The target is a protein involved in plasmid replication-relaxation.

Target sequence: MSSESSDSHSCDSCEPNPPTSSNPSPSPSSRRPSRQERLEHLRRLTLRDRTLLGWLAEHYLLSTDQIAKALFPSRRAALVRLATLRSIEAVTRFVDVTTGTGQYLYALGPLGAVLHPTAYTDPDRPAARPPRSSIERTERIVGSHKLRHLLGVNQLFVDLHAYTRTDPNARLLRWWSEQHATAAYAAADIRPDAHGVWSVGDRTVGFFLEHDNNTENLGRVLRKLRAYERLTEFGPRYPVLLRVRSRRREANLLRALAGVPTAMPVATGVHDEHPAGPAWTLTTDPGLRRWLHELPSDHGPDNPATNPHRFTHPDND

Starting binder sequence: MKKEIKKYFDKQFDIIYKLLDDFFKKNPDYDDDEEAVKELKLLLKEYKTLSKSKLDFIKKIKKNG

Folding the sequences together gives this model.
């Protein structure tokens, strides 16, 4: 309800008022920039721009509100910068026609894709076709039922990153896409919606996210939890976060999981609660909300004290 | 040997997962049906028992090895 709803509901493109939007009809971009102009624009990219482009390379799509919340002091500042990044083809823009909001979504453009051809490519599997494969995957997602799921997954990490801008003791050390996490933990045959590493003060918590836009049946939840238990046999014991749409669905899930033994922590939360706040409930202690950094988490061989390279912040790469 | 025991548990979990898949397919609104809720509770009890058995077995192997 906070900042994301006001601009998407008021935009003329979401509620087309046909006569006026056609008068300043969007001119096609005048001309493509020359090679020299592209090189000059690359030199002018800020650290914030490079962070955004890296996120779009890894996570495909972010809404205007998500970008503004995570990286800008205001929505207006974000729109001004995004217009510049669009004009040089560093990003491209879609209208969301599937989630009912009509909001703008941003993805890598052709120049942005040149900068990040292999951001999450396994070194043993070289990128088959940099820039196009991310663009092609993004175009497939924009028109599909998977868009709401992706934006919901990304929202958790946008909220965590935005929190770090107001709390100097908090850091988002890792934000891996489904593809990245699946590849990294292929030996366990798990397919997390995302993987993150969250740090507050001296506590560092790795976690897996399982995002549920709709009712997911308990059998599928149990099957997913079984897969994460395989990882604990040789890897980290990270909490698995089951994030659902409502408190009612969360209560039903907690009741069903009561007494189900697992080798790793399992916690529930809801989409509308801030992930950096006391928003998480362990299935073993269903009456208590905990902060994300308070969840039990055992890095195992991924321990940041002994393997610092595994926790390099993406902004510092 | 240990590999065979892991295969046993994996097979038993696959059986329970299939029963759960079939249950939810037949009972999309199970919360409104007292018989469906009873059936789900029995399936969950079986899952909990199997899960505890596997964890207990793993614990025994680690202590003996």
């Amino acid at each position: 309800m906070s900042s994301e709803s006001s601009d998407s509901h008021s935009c003329d493109s979401c509620e087309p008022n046909p006569p006026t939007s056609s008068n300043p009809s969007p001119s096609p971009s005048s001309r493509r920039p020359s090679r020299q102009e592209r090189l000059e624009h690359l030199r002018r990219l800020t650290l914030r721009d490079r962070t955004l482009l890296g996120w779009l390379a890894e996570h495909y799509l972010l809404s205007t509100d998500q970008i503004a919340k995570a990286l800008f002091p205001s929505r207006r500042a974000a729109l001004v910068r995004l217009a510049t990044l669009r004009s040089i083809e560093a990003v491209t823009r879609f209208v969301d026609v599937t989630t009912g909001t009509g909001q703008y979504l941003y993805a890598l453009g052709p120049l942005g894709a040149v900068l990040h051809p292999t951001a999450y490519t396994d070194p043993d599997r070289p990128a088959a076709r940099p820039p196009r494969s991310s663009i092609e995957r993004t175009e497939r997602i924009v028109g599909s039922h998977k868009l709401r799921h992706l934006l919901g997954v990304n929202q958790l990490f946008v909220d965590l990153h935005a929190y770090t801008r107001t709390d100097p003791n908090a850091r988002l050390l890792r934000w891996w896409s489904e593809q990245h996490a699946t590849a990294a933990y292929a030996a366990a045959d798990i397919r997390p919606d995302a993987h993150g590493v969250w740090s507050v003060g001296d506590r560092t918590v790795g976690f897996f996210l399982e995002h549920d836009n709709n009712t997911e049946n308990l059998g599928r939840v149990l099957r997913k939890l079984r897969a994460y238990e395989r990882l604990t046999e040789f890897g980290p014991r990270y909490p698995v976060l089951l994030r659902v749409r409502s408190r009612r669905r969360e209560a039903n899930l907690l009741r069903a999981l009561a007494g189900v033994p697992t080798a790793m922590p399992v916690a529930t939360g809801v989409h509308d609660e801030h992930p950096a706040g006391p928003a998480w409930t362990l299935t073993t202690d269903p009456g208590l909300r905990r902060w994300l950094h308070e969840l039990p988490s055992d890095h195992g061989p991924d321990n940041p004290a002994t393997n610092p390279h595994r926790f390099t912040h993406p902004d510092n790469d | 040997m240990k590999k065979e025991i892991k295969k046993y548990f994996d097979k038993q979990f696959d059986i329970i997962y299939k029963l759960l898949d079939d249950f939810f397919k037949k009972n999309p609104d199970y919360d409104d049906d007292e018989e469906a809720v009873k059936e789900l509770k029995l399936l969950l009890k079986e899952y909990k028992t199997l899960s505890k058995s596997k964890l207990d077995f793993i614990k025994k192997i680690k202590k003996n090895g």

All structures and effects on binding described here are a model's predictions, not measurements.

The first trial mutated the binder's tyrosine 17 to phenylalanine and phenylalanine 24 to tyrosine. The variant's predicted binding fell far below that of the starting design, which remained the current lead. Both positions lie on the binder's first helix, where Tyr17 had rested against the target's Leu222, Arg223 and Arg226, and Phe24 against its Asn217 and Leu218. The variant could not be placed reliably, leaving the loss unexplained.

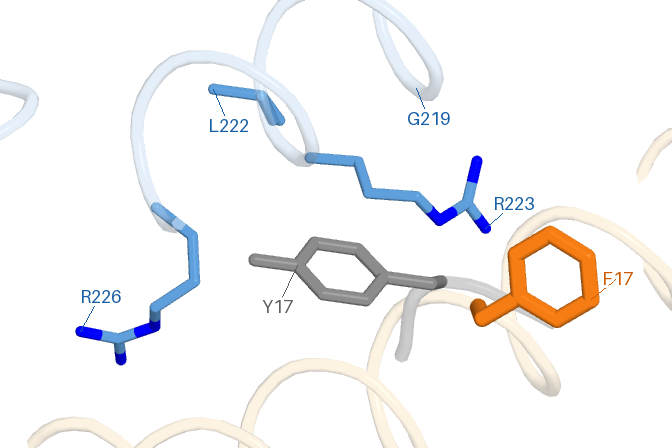
Tyrosine 17 to phenylalanine, overlaid on the earlier pose, with the old side chain gray, the new one orange, and the target's Leu222, Arg223 and Arg226 blue. Dashes in these pictures mark polar contacts in a single prediction; some don't hold up in repeat predictions, and the text doesn't count them.

Trial 2 moved to the second helix, changing lysine 52 to arginine and leucine 55 to phenylalanine. There was reason to expect weaker binding, and neither mutation was kept. Lys52 had grazed the target's Pro261, while Leu55 had covered the loop from Pro261 to Ala263. Again, no trustworthy pose emerged.

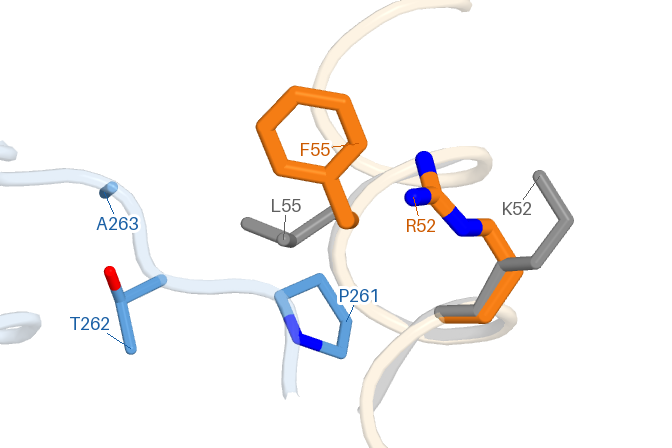
Lysine 52 to arginine and leucine 55 to phenylalanine, near the target's Pro261, Thr262 and Ala263.

Trial 3 combined tyrosine 17 to phenylalanine, lysine 52 to arginine and leucine 55 to phenylalanine. With these installed, the design was predicted to be a superior binder and became the current lead. Phe17 kept the tyrosine's partners, and Arg52 and Phe55 both leaned on the target's Pro261. Only position 17 differed from trial 2, so removing the hydroxyl helped in this setting, perhaps because a plain ring better suits the target's Leu222 and the hydrocarbon stems of its arginines.

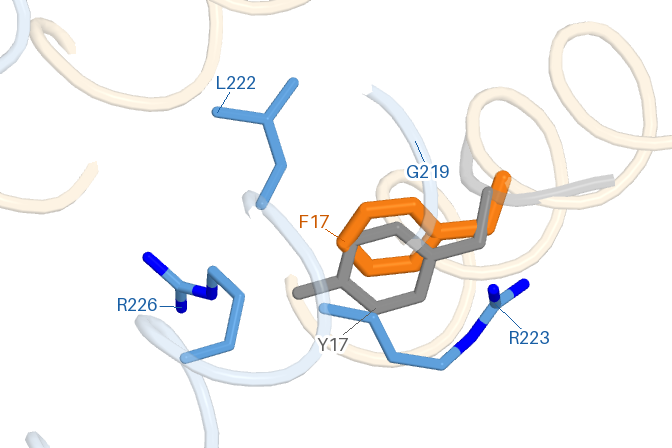
Tyrosine 17 to phenylalanine, beside the target's Leu222, Arg223 and Arg226.

Trial 4 introduced phenylalanine 17 to methionine and lysine 62 to tyrosine. The model showed much looser binding, and both were discarded. The pair removed the ring lying on the target's helix and a positive charge near its Arg237. Easing that repulsion might have seemed useful, but the pose was uncertain and the two effects could not be separated.

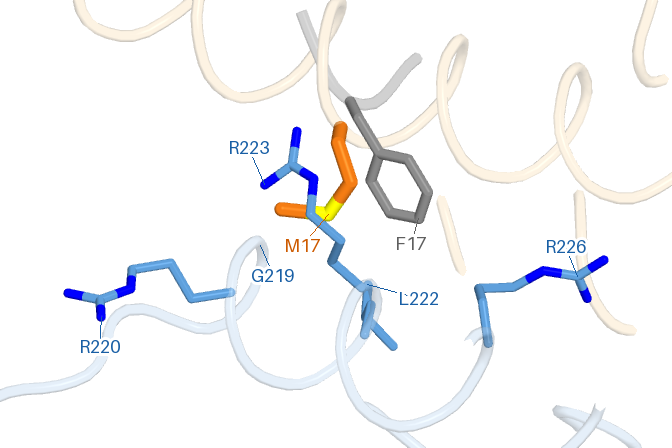
Phenylalanine 17 to methionine, overlaid on the earlier pose near the target's Leu222, Arg223 and Arg226.

Trial 5 examined phenylalanine 24 to tyrosine alone, and the computed result was a large loss relative to the current lead, so Phe24 stayed. The mutation added just a hydroxyl to the ring beside the target's Asn217 and Leu218. Without a dependable pose, the cause was unclear.

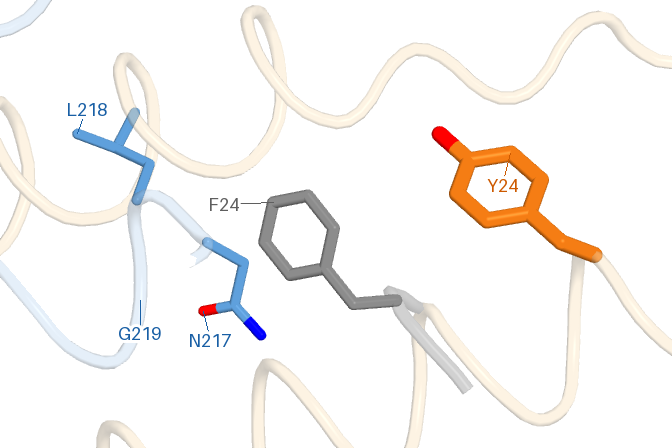
Phenylalanine 24 to tyrosine, overlaid on the earlier pose near the target's Asn217, Leu218 and Gly219.

In trial 6, the leucine 20 to phenylalanine variant outperformed the current lead in predicted binding and replaced it. On the first helix, Leu20 had touched only the target's Gly219, whereas Phe20 also reached Leu222. Glycine has no side chain and leaves a hollow on a helix, which the larger ring probably filled better. Elsewhere, the binder's Arg52 traded its contact with the target's Pro261 for a hydrogen bond to the Gly259 backbone.

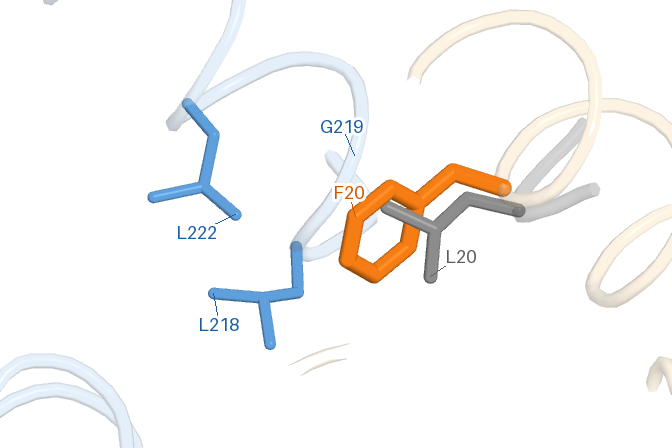
Leucine 20 to phenylalanine, beside the target's Leu218, Gly219 and Leu222.

Trial 7 changed glutamate 46 to methionine and phenylalanine 55 to methionine. Binding was expected to be stronger, and both were carried forward. Position 46, on the second helix, made no lasting target contact before or after. Met55 held the target's Pro261 and Thr262 but gave up the ring's contacts with Glu229 and Ala263, while the binder's Tyr47 gained contact with Val260. A flexible side chain may have let the helix settle against the loop, though neither mutation could be credited alone.

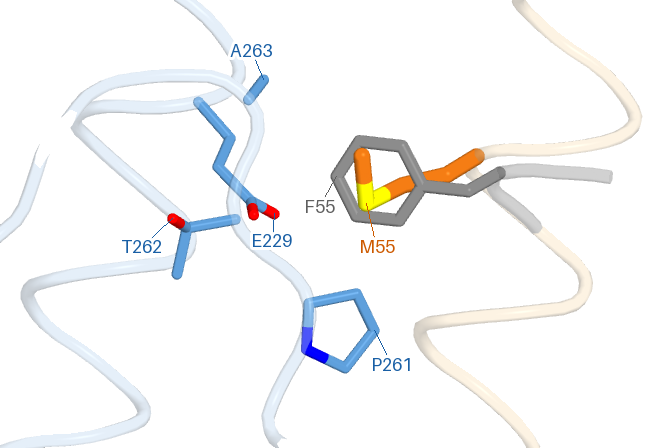
Phenylalanine 55 to methionine, near the target's Glu229, Pro261, Thr262 and Ala263.

With lysine 48 to leucine installed in trial 8, the design was modelled as a far inferior binder and was set aside. From the second helix, Lys48 had hydrogen-bonded to the backbone of the target's Ala258 and lain along Gly259 and Val260. Leucine, shorter and without a side-chain donor, kept only Val260. The binder's Leu44, Tyr47 and Ser51 also lost contacts, suggesting that the lysine helped seat the whole helix.

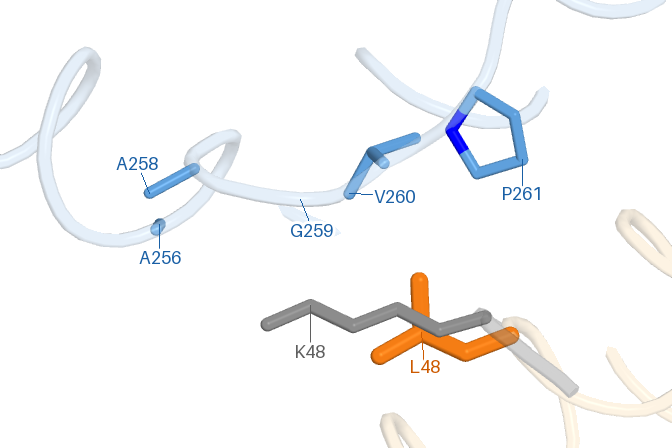
Lysine 48 to leucine, beside the target's Ala258, Gly259 and Val260.

Trial 9 introduced phenylalanine 13 to glutamine, lysine 48 to tryptophan and methionine 55 to leucine. Predicted binding was much looser, and the current lead stood. On the first helix, Gln13 added a hydrogen bond to the target's Arg226, which Phe13 had simply lain against, and Leu55 covered the target's Pro261 to Ala263. Trp48 bonded to the backbone of Gly259 instead of Ala258, while the binder's Ser51 and Arg52 lost their hydrogen bonds to that loop. This disturbance may have outweighed the gains.

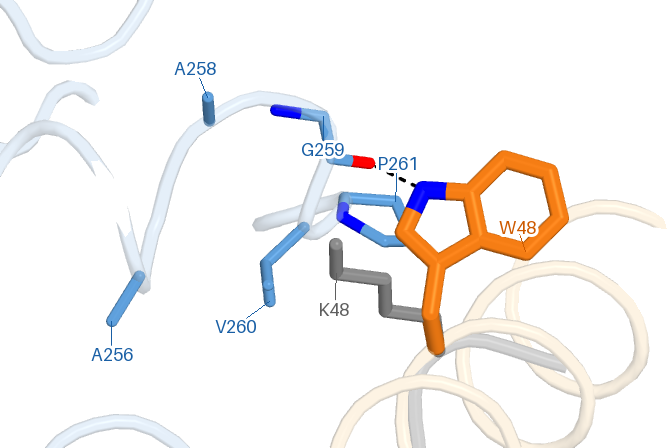
Lysine 48 to tryptophan, beside the target's Ala258, Gly259, Val260 and Pro261.

Trial 10 re-examined phenylalanine 24 to tyrosine, and the computed result was rough parity with the current lead, so it was not adopted. Tyr24 stayed against the target's Asn217 and exchanged packing on Leu218 for a hydrogen bond to its backbone, apparently an even trade. The contrast with trial 5 showed how a mutation's effect can depend on the surrounding sequence.

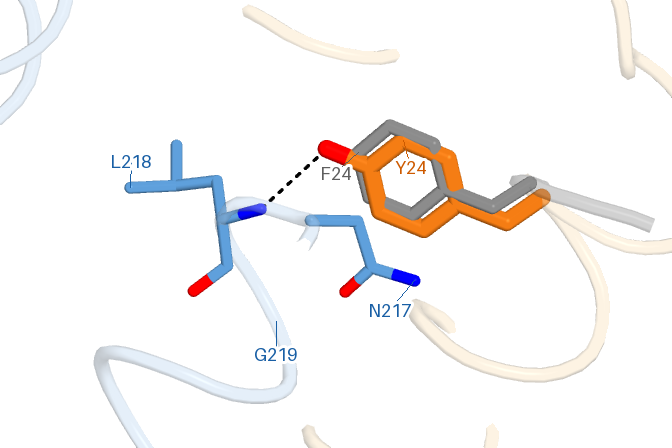
Phenylalanine 24 to tyrosine, beside the target's Asn217, Leu218 and Gly219.

In trial 11, the variant with lysine 48 to tyrosine and isoleucine 58 to valine badly underperformed the current lead in predicted binding and was dropped. Tyr48 hydrogen-bonded to the backbone of the target's Ala256 and Ala258, and Val58 met its Glu233, which Ile58 had only brushed. However, the binder's Phe17, Leu44 and Arg52 lost contacts. Bonding to Ala258 was evidently not enough, so lysine's charge or slender shape may also have mattered.

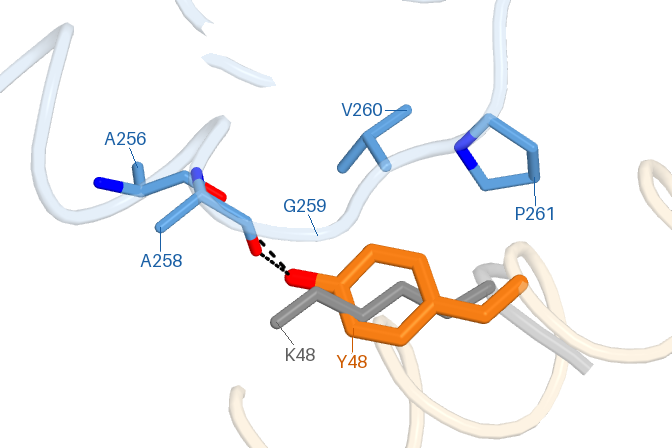
Lysine 48 to tyrosine, beside the target's Ala256, Ala258, Val260 and Pro261.

Trial 12 paired phenylalanine 24 to tyrosine with lysine 54 to histidine. There was reason to expect stronger binding, and the variant became the current lead. Tyr24 behaved as in trial 10, where it alone had been neutral, which pointed to position 54 on the second helix. Lys54 had held a positive charge close to the target's Arg226. Histidine, mostly uncharged at neutral pH, made only glancing contact there and probably relieved the repulsion.

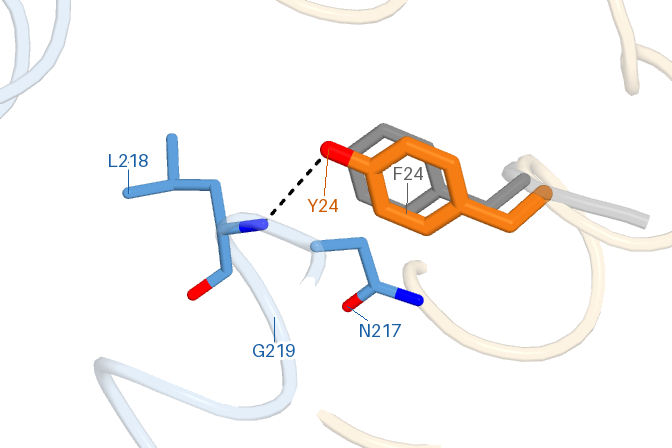
Phenylalanine 24 to tyrosine, near the target's Asn217, Leu218 and Gly219.

With lysine 48 to tryptophan as the sole mutation in trial 13, the design was predicted to be a far inferior binder and was not kept. The binder shifted, and Trp48 left the target's Ala258 to lie among Leu222, Leu225, Arg226, Glu229, Val260 and Pro261. Extensive as this packing was, the binder's Tyr24 lost its hydrogen bond to the target's Leu218, and Leu44 came away from Leu218 and Ala256. The bulky ring seemed to fit only at its neighbors' expense.

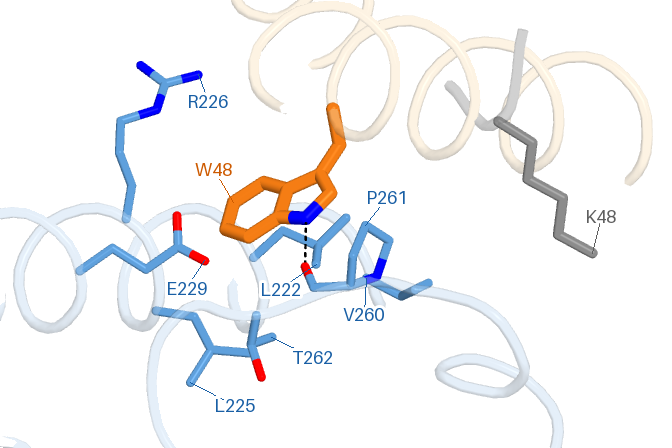
Lysine 48 to tryptophan, with the old binder overlaid on the new pose near the target's Leu222, Arg226, Val260 and Pro261.

Trial 14 introduced lysine 3 to glutamate and methionine 55 to phenylalanine. Modelled binding held roughly steady, and the current lead was retained. Position 3 had no stable target contact with either side chain. Phe55 covered the target's Pro261 to Ala263, as Met55 did in the current lead, though the binder's Tyr47 lost touch with the target's Val260.

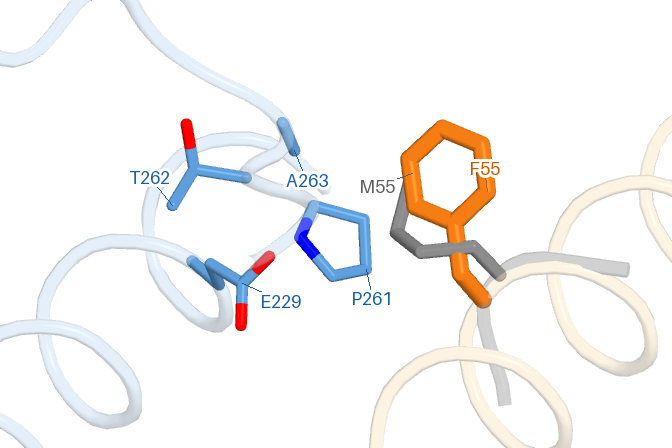
Methionine 55 to phenylalanine, beside the target's Pro261, Thr262 and Ala263.

Trial 15 examined leucine 42 to arginine with methionine 55 to phenylalanine, and the computed result was a large loss, so neither was kept. This time Phe55 held only the target's Pro261. Since that ring had been tolerated in trial 14, suspicion fell on Arg42. Position 42 made no steady target contact in either form, so the contacts did not settle the cause, but losing the leucine may have unsettled the binder's own packing.

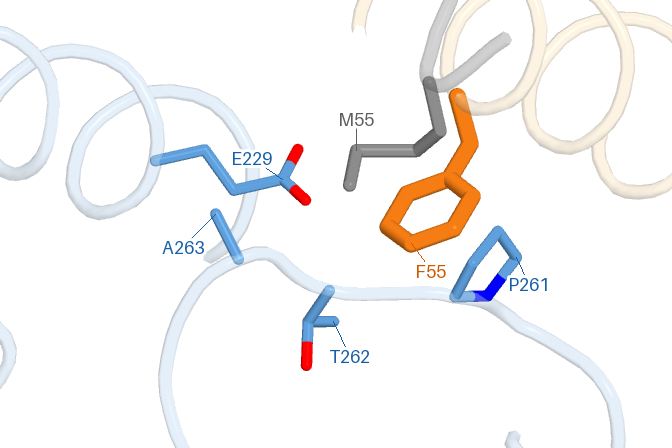
Methionine 55 to phenylalanine, near the target's Glu229, Pro261, Thr262 and Ala263.

In trial 16, the variant with lysine 48 to glutamate and methionine 55 to tyrosine underperformed the current lead in predicted binding and was discarded. Glutamate cannot donate a hydrogen bond to a backbone carbonyl, and Glu48 lost the target's Ala258 and Val260, touching only Gly259. Tyr55 kept none of methionine's hold on the loop. Either loss could have contributed.

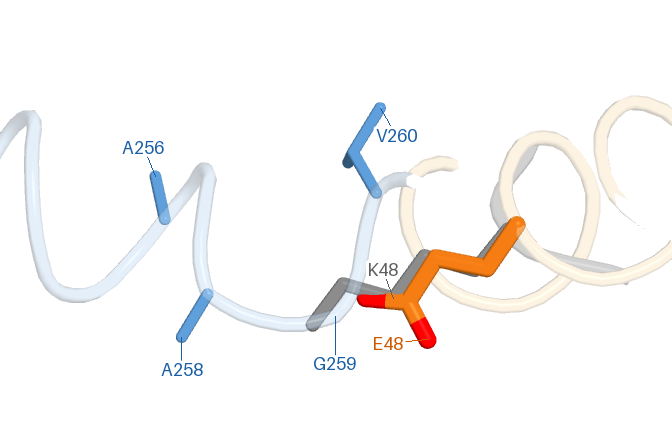
Lysine 48 to glutamate, near the target's Ala258, Gly259 and Val260.

The best design came from trial 12, with a confidently modelled interface and far better predicted binding than the start. It carried the mutations Phe17, Phe20, Tyr24, Met46, Arg52, His54 and Met55.

Final binder sequence: MKKEIKKYFDKQFDIIFKLFDDFYKKNPDYDDDEEAVKELKLLLKMYKTLSRSHMDFIKKIKKNG

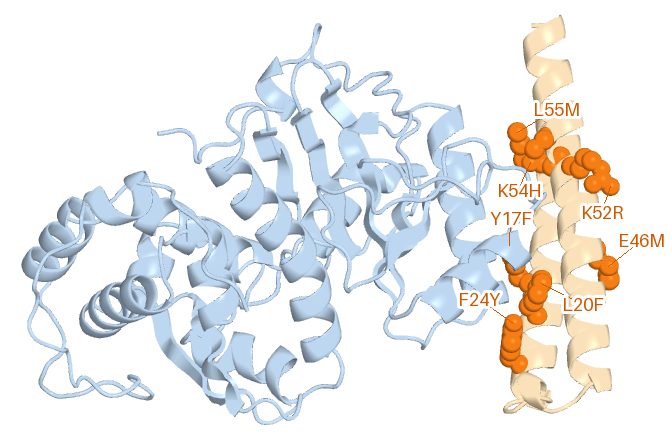
The final complex, with the target pale blue, the binder pale orange, and side chains that differ from the start as orange spheres.

Against the target's helix from Leu218 to Arg226, the predictions favored a row of aromatic binder residues: Phe13, Phe17, Phe20 and, depending on context, phenylalanine or tyrosine at 24. The best support was for a plain ring at 17 and a larger one in place of leucine at 20. The binder's Asp10 and Asp21 formed salt bridges with the target's Arg226 and Arg223, though neither was varied, and position 54 did better with histidine than with a lysine close to Arg226.

Against the target's loop from Ala258 to Ala263, the predictions favored a slender, positively charged lysine at 48, since every variant replacing it fared worse. The binder's Tyr47, Ser51 and Arg52 supported that contact, and position 55 suited a nonpolar side chain such as methionine or, in some settings, phenylalanine. The predictions argued against bulky rings at 48, against the variant with arginine at 42, and against gaining new contacts in one place while loosening the hold on the target's helix or loop.